The target is the anti-sigma factor antagonist from Actinomycetota.

Target sequence: MTPRARRMGPSRTAARRWSHRARPSDDVGGEMLEIQVEQSDDYTVCRPVGELDAYTVNQFRETLASFAGVPRLVIDLSLVPFMDSAGLGALIGGIRRARENDGEVAVACNRPTLTRLLHTTGFDRIVEVTETLDGAIDAVQAAGSPRD

Starting binder sequence: SKKIDWKKLAKEWAENREVFRAAGVPDSKLDEAIEKLAKGDLSDDEFLDALYDLFKFSEEFQKKLREERKKARQ

This is the structural model for those sequences.
């Protein structure tokens, strides 16, 4: 069954009310990467805003490393208009580290070209990939959840 | 999670080389990875490691090209 239209709950409203920026290396390479972060007692969302390439990828990699120990991690790529192989490597490396620490991980991705790559590689057979942020949040929360 | 048919996935990789080239993966590295897949019986962690190694190589190549272009300017 495909994900349905989202149902608004308190956590979605809270997520819309705040955003975080993390720019530890904004002087390097001249390109800016904003990373929005939502942390709750239940899950962590990492949402980069902007291109993920060799100029910006170190900041993304460092931010994901800071979340290696969280129990439920969502990486939301919906605000990433472009990602090259450097971005893909950082994404996969962050997921590896989270799983090494027994974390649940899901990826939200609404970009057809990137979604095709994740599917063609088989990535989406071992990592949950959803079209929406809410779908990815549901996925990390639903580990072991009963079928209705 | 689904059980992966490793021989089928290896065939799909071989049939979609243009997708990997666009991501910066040389054919020789893709061929090495395809051989690993075709042997099969990878754990999810081993498969994730294989994907990481494949795209990490492309990252290093892209960094070298960028450094060479920077030197060519000045």
């Amino acid at each position: 069954m495909t994900p349905r239209a989202r149902r608004m709950g308190p956590s979605r409203t809270a997520a819309r009310r705040w955003s975080h920026r993390a720019r530890p290396s904004d002087d390097v390479g001249g390109e800016m990467l904003e990373i929005q972060v939502e942390q709750s007692d239940d899950y962590t969302v990492c949402r980069p805003v902007g291109e993920l390439d060799a100029y910006t990828v170190n900041q993304f990699r460092e931010t994901l490393a800071s979340f290696a120990g969280v129990p439920r991690l969502v990486i939301d790529l919906s605000l990433v208009p472009f990602m090259d192989s450097a971005g893909l490597g950082a994404l996969i490396g962050g997921i590896r580290r989270a799983r090494e620490n027994d974390g649940e991980v899901a990826v939200a991705c609404n970009r057809p070209t990137l979604t095709r790559l994740l599917h063609t590689t088989g990535f989406d057979r071992i990592v949950e990939v959803t079209e929406t942020l809410d779908g990815a949040i549901d996925a990390v929360q639903a580990a072991g959840s009963p079928r209705d | 999670s689904k059980k992966i048919d490793w021989k089928k996935l290896a065939k799909e990789w071989a049939e979609n080389r243009e997708v990997f080239r666009a991501a910066g993966v040389p054919d020789s590295k893709l061929d090495e990875a395809i051989e690993k897949l075709a042997k099969g019986d990878l754990s999810d962690d081993e498969f994730l490691d294989a994907l990481y190694d494949l795209f990490k190589f492309s990252e290093e190549f892209q960094k070298k090209l960028r450094e060479e272009r920077k030197k060519a300017r000045q």

Every structure and binding effect here is predicted by a model, not measured in an experiment.

Is the binder with E18W, F20A and L48H predicted to be stronger? No, it's predicted to be far weaker. In the starting binder, Leu48 on helix 3 rests against the target's Ile92, Ile95, Arg96 and Ile126. On binder helix 1, Phe20 meets target Thr121, while Glu18 has no lasting contact. The variant cannot be placed reliably on the target, so lost hydrophobic packing is only a plausible explanation.

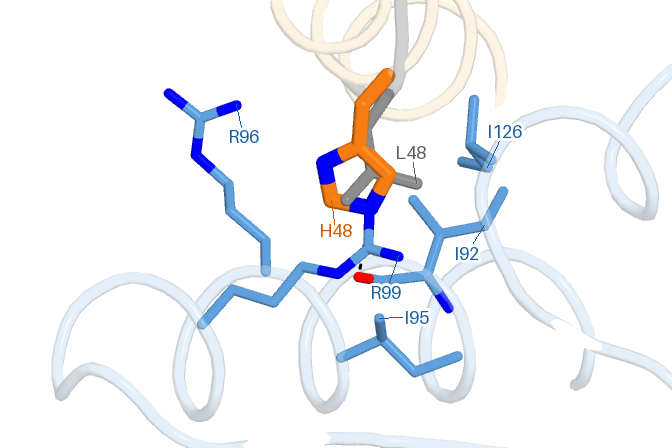
L48H, with the old side chain gray, the new one orange, and target Ile92, Ile95, Arg96, Arg99 and Ile126 blue. Each close-up shows one of several predicted models, with close polar atoms joined by dashes; only those that persist from model to model count as bonds in the text.

If the binder carried L9F and E12T, both on helix 1, would its binding get stronger? No, it is predicted to weaken instead. Phe9 reaches target Thr121, Gly122 and Arg125, where leucine only grazed the surface. But the short, neutral Thr12 gives up glutamate's salt bridge to target Arg125. Either the added bulk or the missing charge could be responsible.

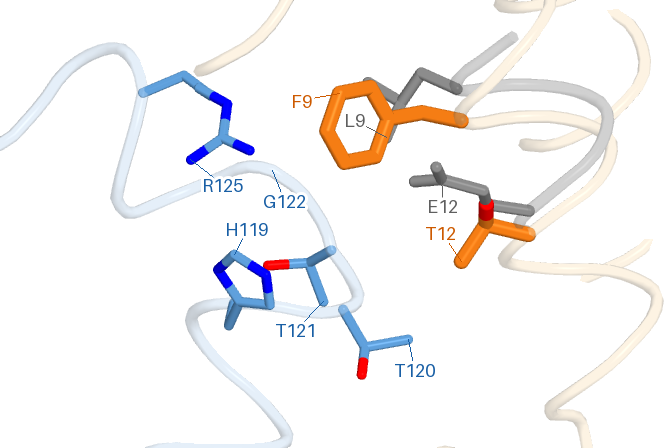
L9F and E12T beside target Thr120, Thr121, Gly122 and Arg125.

Will L51M and E59Q, on helix 3, let the binder engage the target more strongly? No, less strongly, the model predicts. Met51 keeps leucine's contact with target Phe123 and adds Thr121. Gln59 still touches target Ala86 but, being uncharged, loses the salt bridge to Arg61. That loss may contribute, though this step cannot separate the two changes.

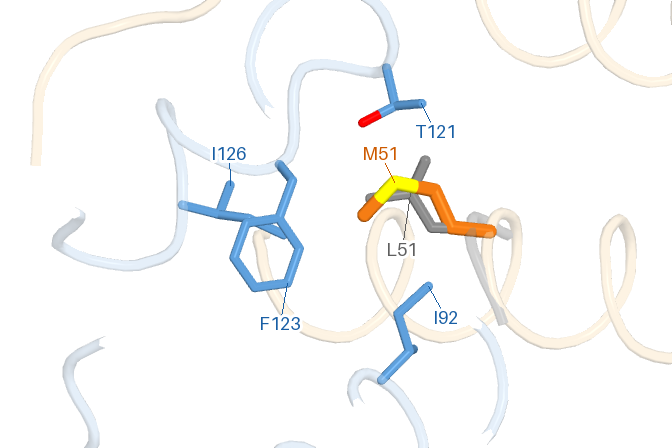
L51M among target Ile92, Thr121, Phe123 and Ile126.

Do F47Y and Y52Q bring about stronger binding than that of the parent sequence, still the starting design? No, predicted binding weakens. On helix 3, Tyr47 keeps phenylalanine's packing and adds hydrogen bonds to the target backbone at Thr121, Gly122 and Phe123. Gln52 retains target Ile92 but lets go of Gly93 and Arg96, and binder Leu48 loses target Ile95 and Ile126. The new hydrogen bonds may not repay the lost packing.

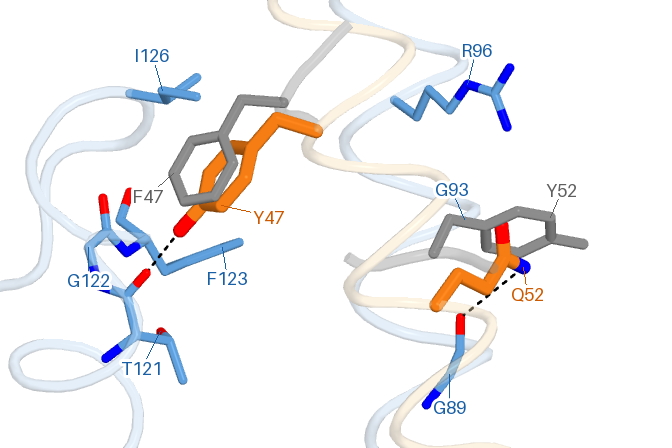
F47Y and Y52Q with target Gly93, Arg96, Thr121, Gly122 and Phe123.

Would E59D with Q62E hurt the binder's grip on the target? No, computed binding holds about steady, and the parent sequence stays. Late in helix 3, the shorter Asp59 loses both target Arg61 and Ala86, while Glu62 settles against target Ala54, where glutamine only brushed Ser85. Perhaps the salt bridge is dispensable, or perhaps the new contact compensates.

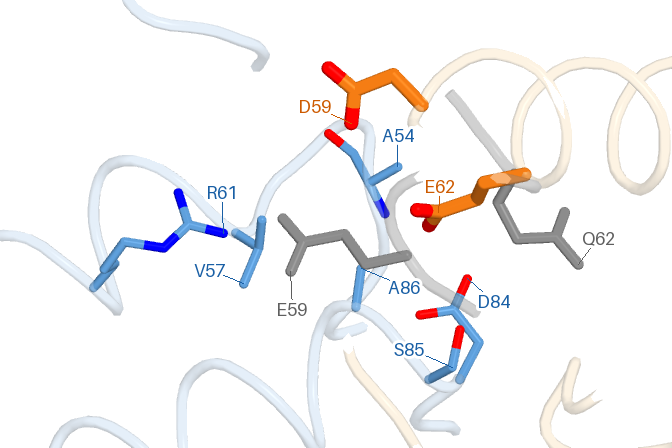
E59D and Q62E near target Ala54, Arg61, Ser85 and Ala86.

Is the variant with L9F, D44N and L51F a stronger binder? No, it's modelled as far weaker. Phe9 leans on target Gly122 and Arg125, Asn44 keeps target Ile126, and Phe51 extends beyond target Phe123 to Leu88, Ile92 and Thr121. Yet the binder loses Glu12's salt bridge, Ala23's backbone hydrogen bond and part of Leu48's packing. The larger rings may nudge the binder out of its fit.

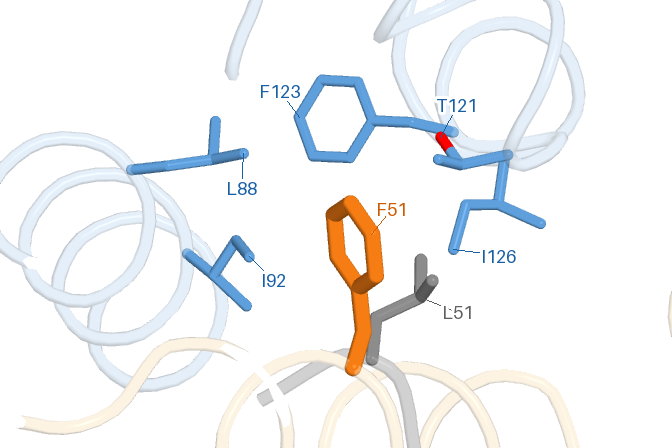
L51F among target Leu88, Ile92, Thr121 and Phe123.

If the binder carried I4D and L9N, would its binding get stronger? No, it is expected to weaken. Ile4, in the binder's opening loop, lies against target Arg125, whereas aspartate there finds no steady partner. Asn9, like leucine, only skims the target. Binder Asp5 and Asp45 gain salt bridges to target Arg125 and Arg99, but these apparently fail to offset the loss of nonpolar surface.

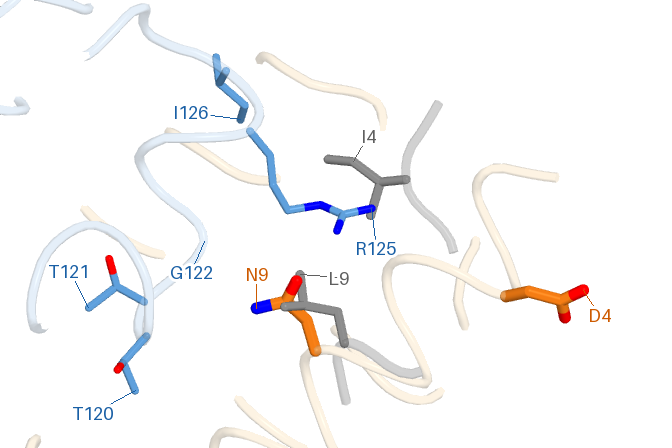
I4D and L9N near target Thr121, Gly122, Arg125 and Ile126.

Will F47Y, L48S and Y52E let the binder engage the target more strongly? No, far less strongly, by prediction. Tyr47 hydrogen-bonds to the target backbone again, and Glu52 pairs with target Arg96 while leaving Gly93. The small, polar Ser48 keeps only target Arg96, abandoning Ile92, Ile95 and Ile126. Polar bonds seem a poor exchange for covering this hydrophobic patch.

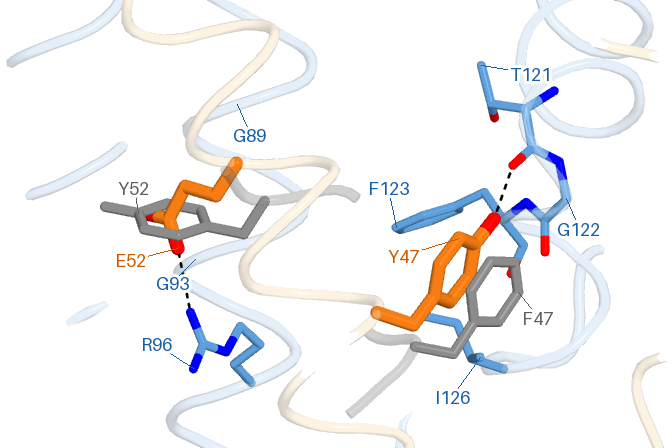
F47Y and Y52E with target Gly93, Arg96, Thr121, Gly122 and Ile126.

Do A23L and D44K bring about stronger binding than that of the parent sequence? Yes, stronger binding is predicted, and both changes are carried forward. On helix 1, Leu23 preserves alanine's backbone hydrogen bond to target Ser85, and its longer side chain adds packing against target Ser85 and Leu117. Lys44, on helix 3, touches target Ile126 as aspartate did. Binder Gln62 also gains a hydrogen bond to target Ser85. Leucine's reach is a likely contributor, though neither change is tested alone.

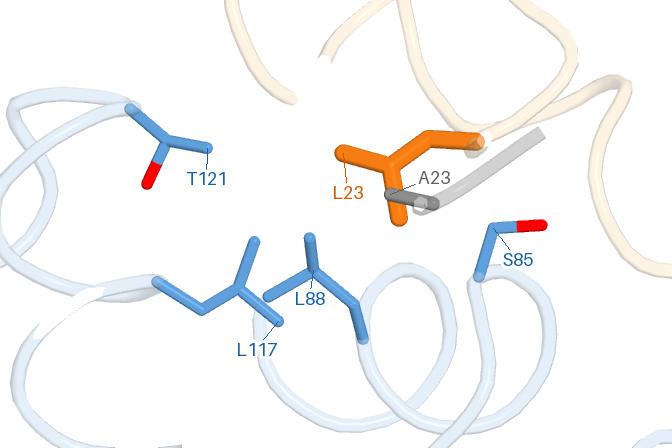
A23L beside target Ser85, Leu88, Leu117 and Thr121.

Would L48I, L51M and Y52H hurt the grip of this new parent sequence? No, predicted binding is about level, and the changes are not kept. Ile48 adds target Ile92 and Arg99, Met51 adds target Phe123, and His52 trades target Gly93 and Arg96 for Ile92. Positions 48 and 51 stay hydrophobic, and their gains may balance losses elsewhere, such as binder Leu23 leaving target Leu117.

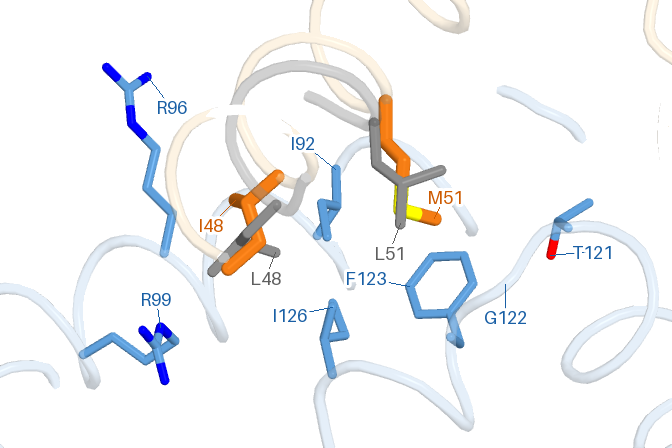
L48I and L51M among target Ile92, Arg96, Arg99, Phe123 and Ile126.

Is the variant with W13L and Q62A a stronger binder? No, it binds about as well in the model, so the parent sequence stands. On helix 1, Leu13 still meets target Thr121 but cannot supply tryptophan's hydrogen bond to the Thr120 backbone. Ala62 gives up packing with target Asp84 and the hydrogen bond to Ser85. Neither bond appears essential.

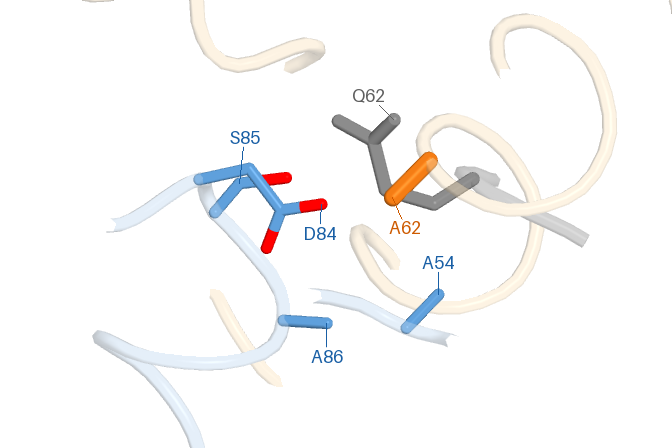
Q62A near target Ala54, Asp84, Ser85 and Ala86.

If the binder carried I4F, Y52W and E59M, would its binding get stronger? No, it is predicted to weaken sharply. Phe4 stays on target Arg125, and Trp52 adds target Ile92 to tyrosine's contacts. Met59 swaps target Val57 and the Arg61 salt bridge for Gly89. Meanwhile binder Lys44, Phe55 and Gln62 each lose packing, suggesting that extra bulk, lost charge or both disturb how helix 3 sits.

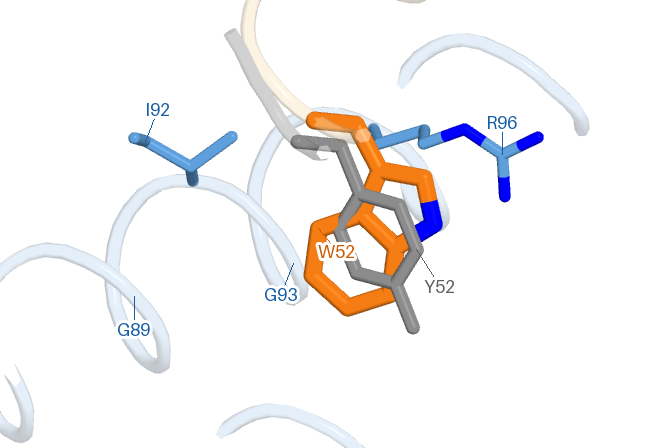
Y52W beside target Gly89, Ile92, Gly93 and Arg96.

Will F20V, Y52R and F55L let the binder engage the target more strongly? No, about as strongly in the prediction, and none is retained. Val20 loses target Thr121, Arg52 scarcely reaches target Gly93 and Arg96, and Leu55, on helix 3, shifts from target Ile92 and Thr121 to Ser85 and Gly89 while keeping Leu88. The contacts do not readily explain why removing these rings costs so little.

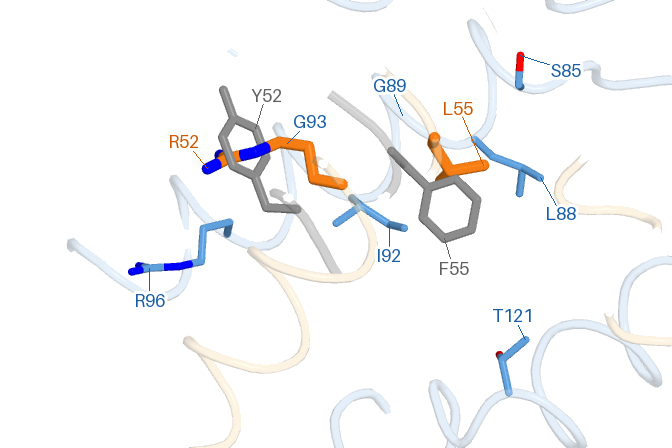
F55L and Y52R with target Ser85, Leu88, Gly89, Ile92 and Arg96.

Do D49L, S58A and Q62A bring about stronger binding than that of the parent sequence? No; computed binding roughly matches it, and the parent sequence remains. Along helix 3, Leu49 loses the salt bridge to target Arg96, while Ala58 and Ala62 lose hydrogen bonds to target Ser85. Such polar contacts may earn little, since water competes for the same groups.

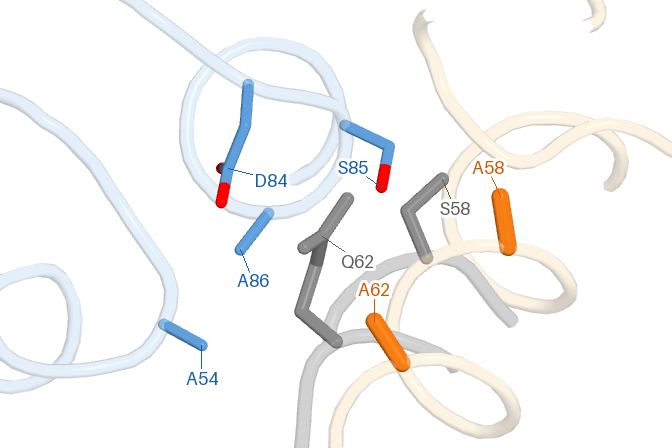
S58A and Q62A near target Ala54, Asp84, Ser85 and Ala86.

Would L48P with L51E hurt the binder's grip? Yes, it would greatly weaken predicted binding. Pro48 still touches target Arg96 and Ile126, and Glu51 still touches target Ile92, so the contacts explain little, although binder Lys44 now approaches the like-charged target Arg99. Chemistry suggests more: proline disrupts helices, and a carboxylate is costly to bury against isoleucine.

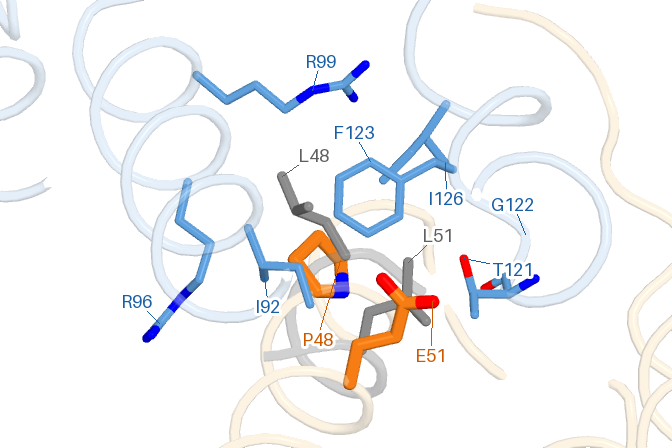
L48P and L51E among target Ile92, Arg96, Phe123 and Ile126.

Is the variant with K44D, L48F and D49L a stronger binder? No, it's expected to be weaker. Asp44 keeps target Ile126, Phe48 spreads beyond target Arg96 and Ile126 onto Ile92, Ile95 and Val127, and Leu49 drops the salt bridge to target Arg96. Since D49L is tolerated in an earlier step, suspicion leans toward the reversal at 44 or an oversized ring at 48.

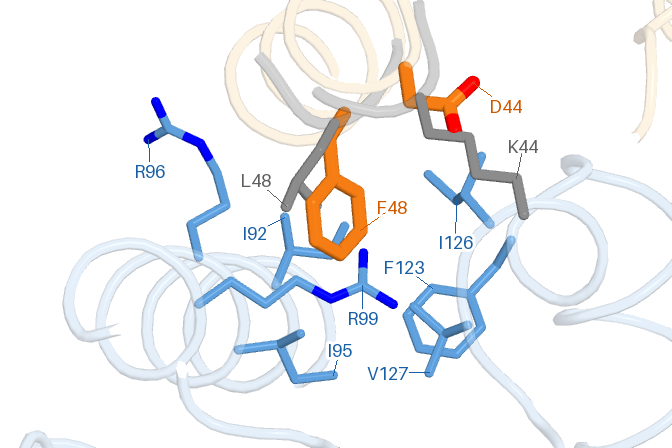
K44D and L48F with target Ile92, Ile95, Arg96, Ile126 and Val127.

If the binder carried I4V, W13Y and D49E, would its binding get stronger? Yes, it is predicted to get stronger, and all three join the parent sequence. Val4 stays against target Arg125. Tyr13 keeps tryptophan's packing on target Thr121 and hydrogen-bonds to that residue's backbone instead of Thr120's. The longer Glu49 keeps the salt bridge to target Arg96 and now lies along it too, despite nearing the like-charged target Glu100. These conservative changes probably refine the fit, though their separate shares are unknown.

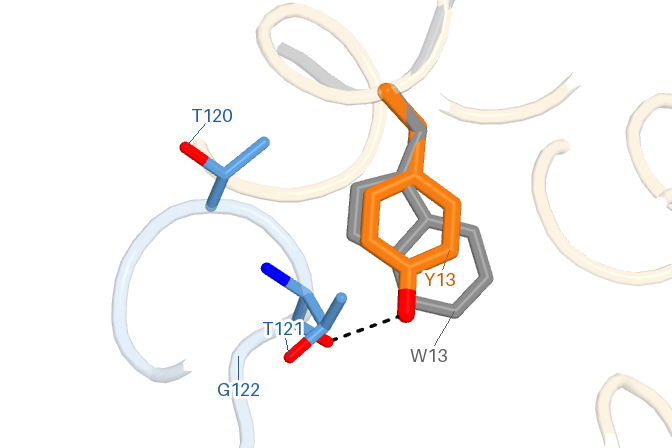
W13Y beside target Thr120, Thr121 and Gly122.

Will L9F and K44R let the binder engage the target more strongly? No, far less strongly, according to the model. Phe9 touches target Gly122 as leucine did. Arg44 keeps target Ile126 but brings its positive charge close to Arg99. Binder Ser58 loses target Ser85, and binder Leu51 loses target Thr121. Repulsion may play a part, and so may Phe9, which also appears in two earlier weakened variants.

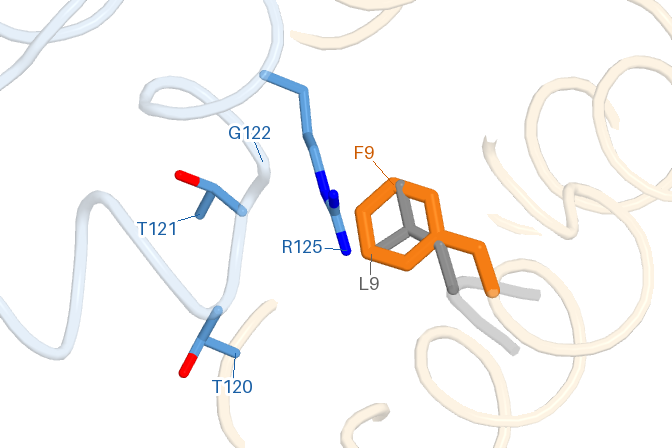
L9F near target Thr120, Thr121, Gly122 and Arg125.

The best design therefore carries I4V, W13Y, A23L, D44K and D49E. It is predicted to bind far more strongly than the starting design, with a confidently modelled interface.

Final sequence: SKKVDWKKLAKEYAENREVFRALGVPDSKLDEAIEKLAKGDLSKDEFLEALYDLFKFSEEFQKKLREERKKARQ

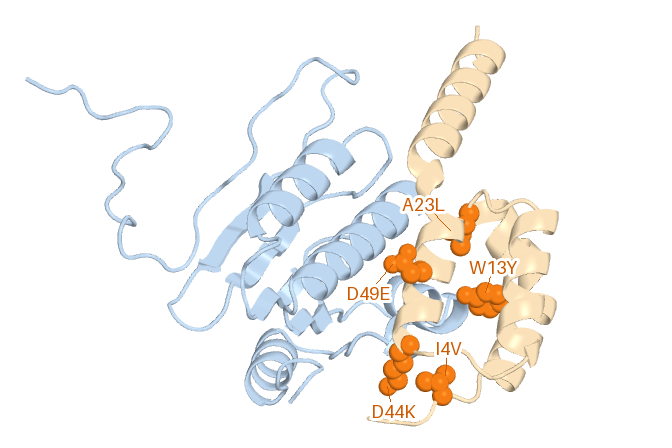
The whole final complex, with the target pale blue, the binder pale orange and side chains that differ from the start as orange spheres.

So what does this target want from a binder? The predictions favor a hydrophobic face on helix 3, where Phe47, Leu48, Leu51, Tyr52 and Phe55 cover the target's Leu88, Ile92, Ile95 and Ile126. Medium-sized nonpolar side chains suit binder positions 48 and 51, while 52 and 55 tolerate some variety. On helix 1, they favor Leu23 reaching target Leu117, Tyr13 against target Thr121, and leucine at 9. Nearby, the best design sets Val4 against target Arg125 and Lys44 against target Ile126.

Around this core, binder Glu12, Glu49 and Glu59 pair with target Arg125, Arg96 and Arg61, respectively. The last two bridges, like the hydrogen bonds from binder positions 58 and 62, can be lost in some combinations at little predicted cost.

The predictions disfavor polar residues or proline in place of the binder's leucines at 48 and 51, phenylalanine at 9, 48 or 51, and arginine at 44 close to target Arg99. Each warning is an inference from changes made together. Across the steps, a side chain that fits without displacing its neighbors seems to count for more than one that simply touches more of the target.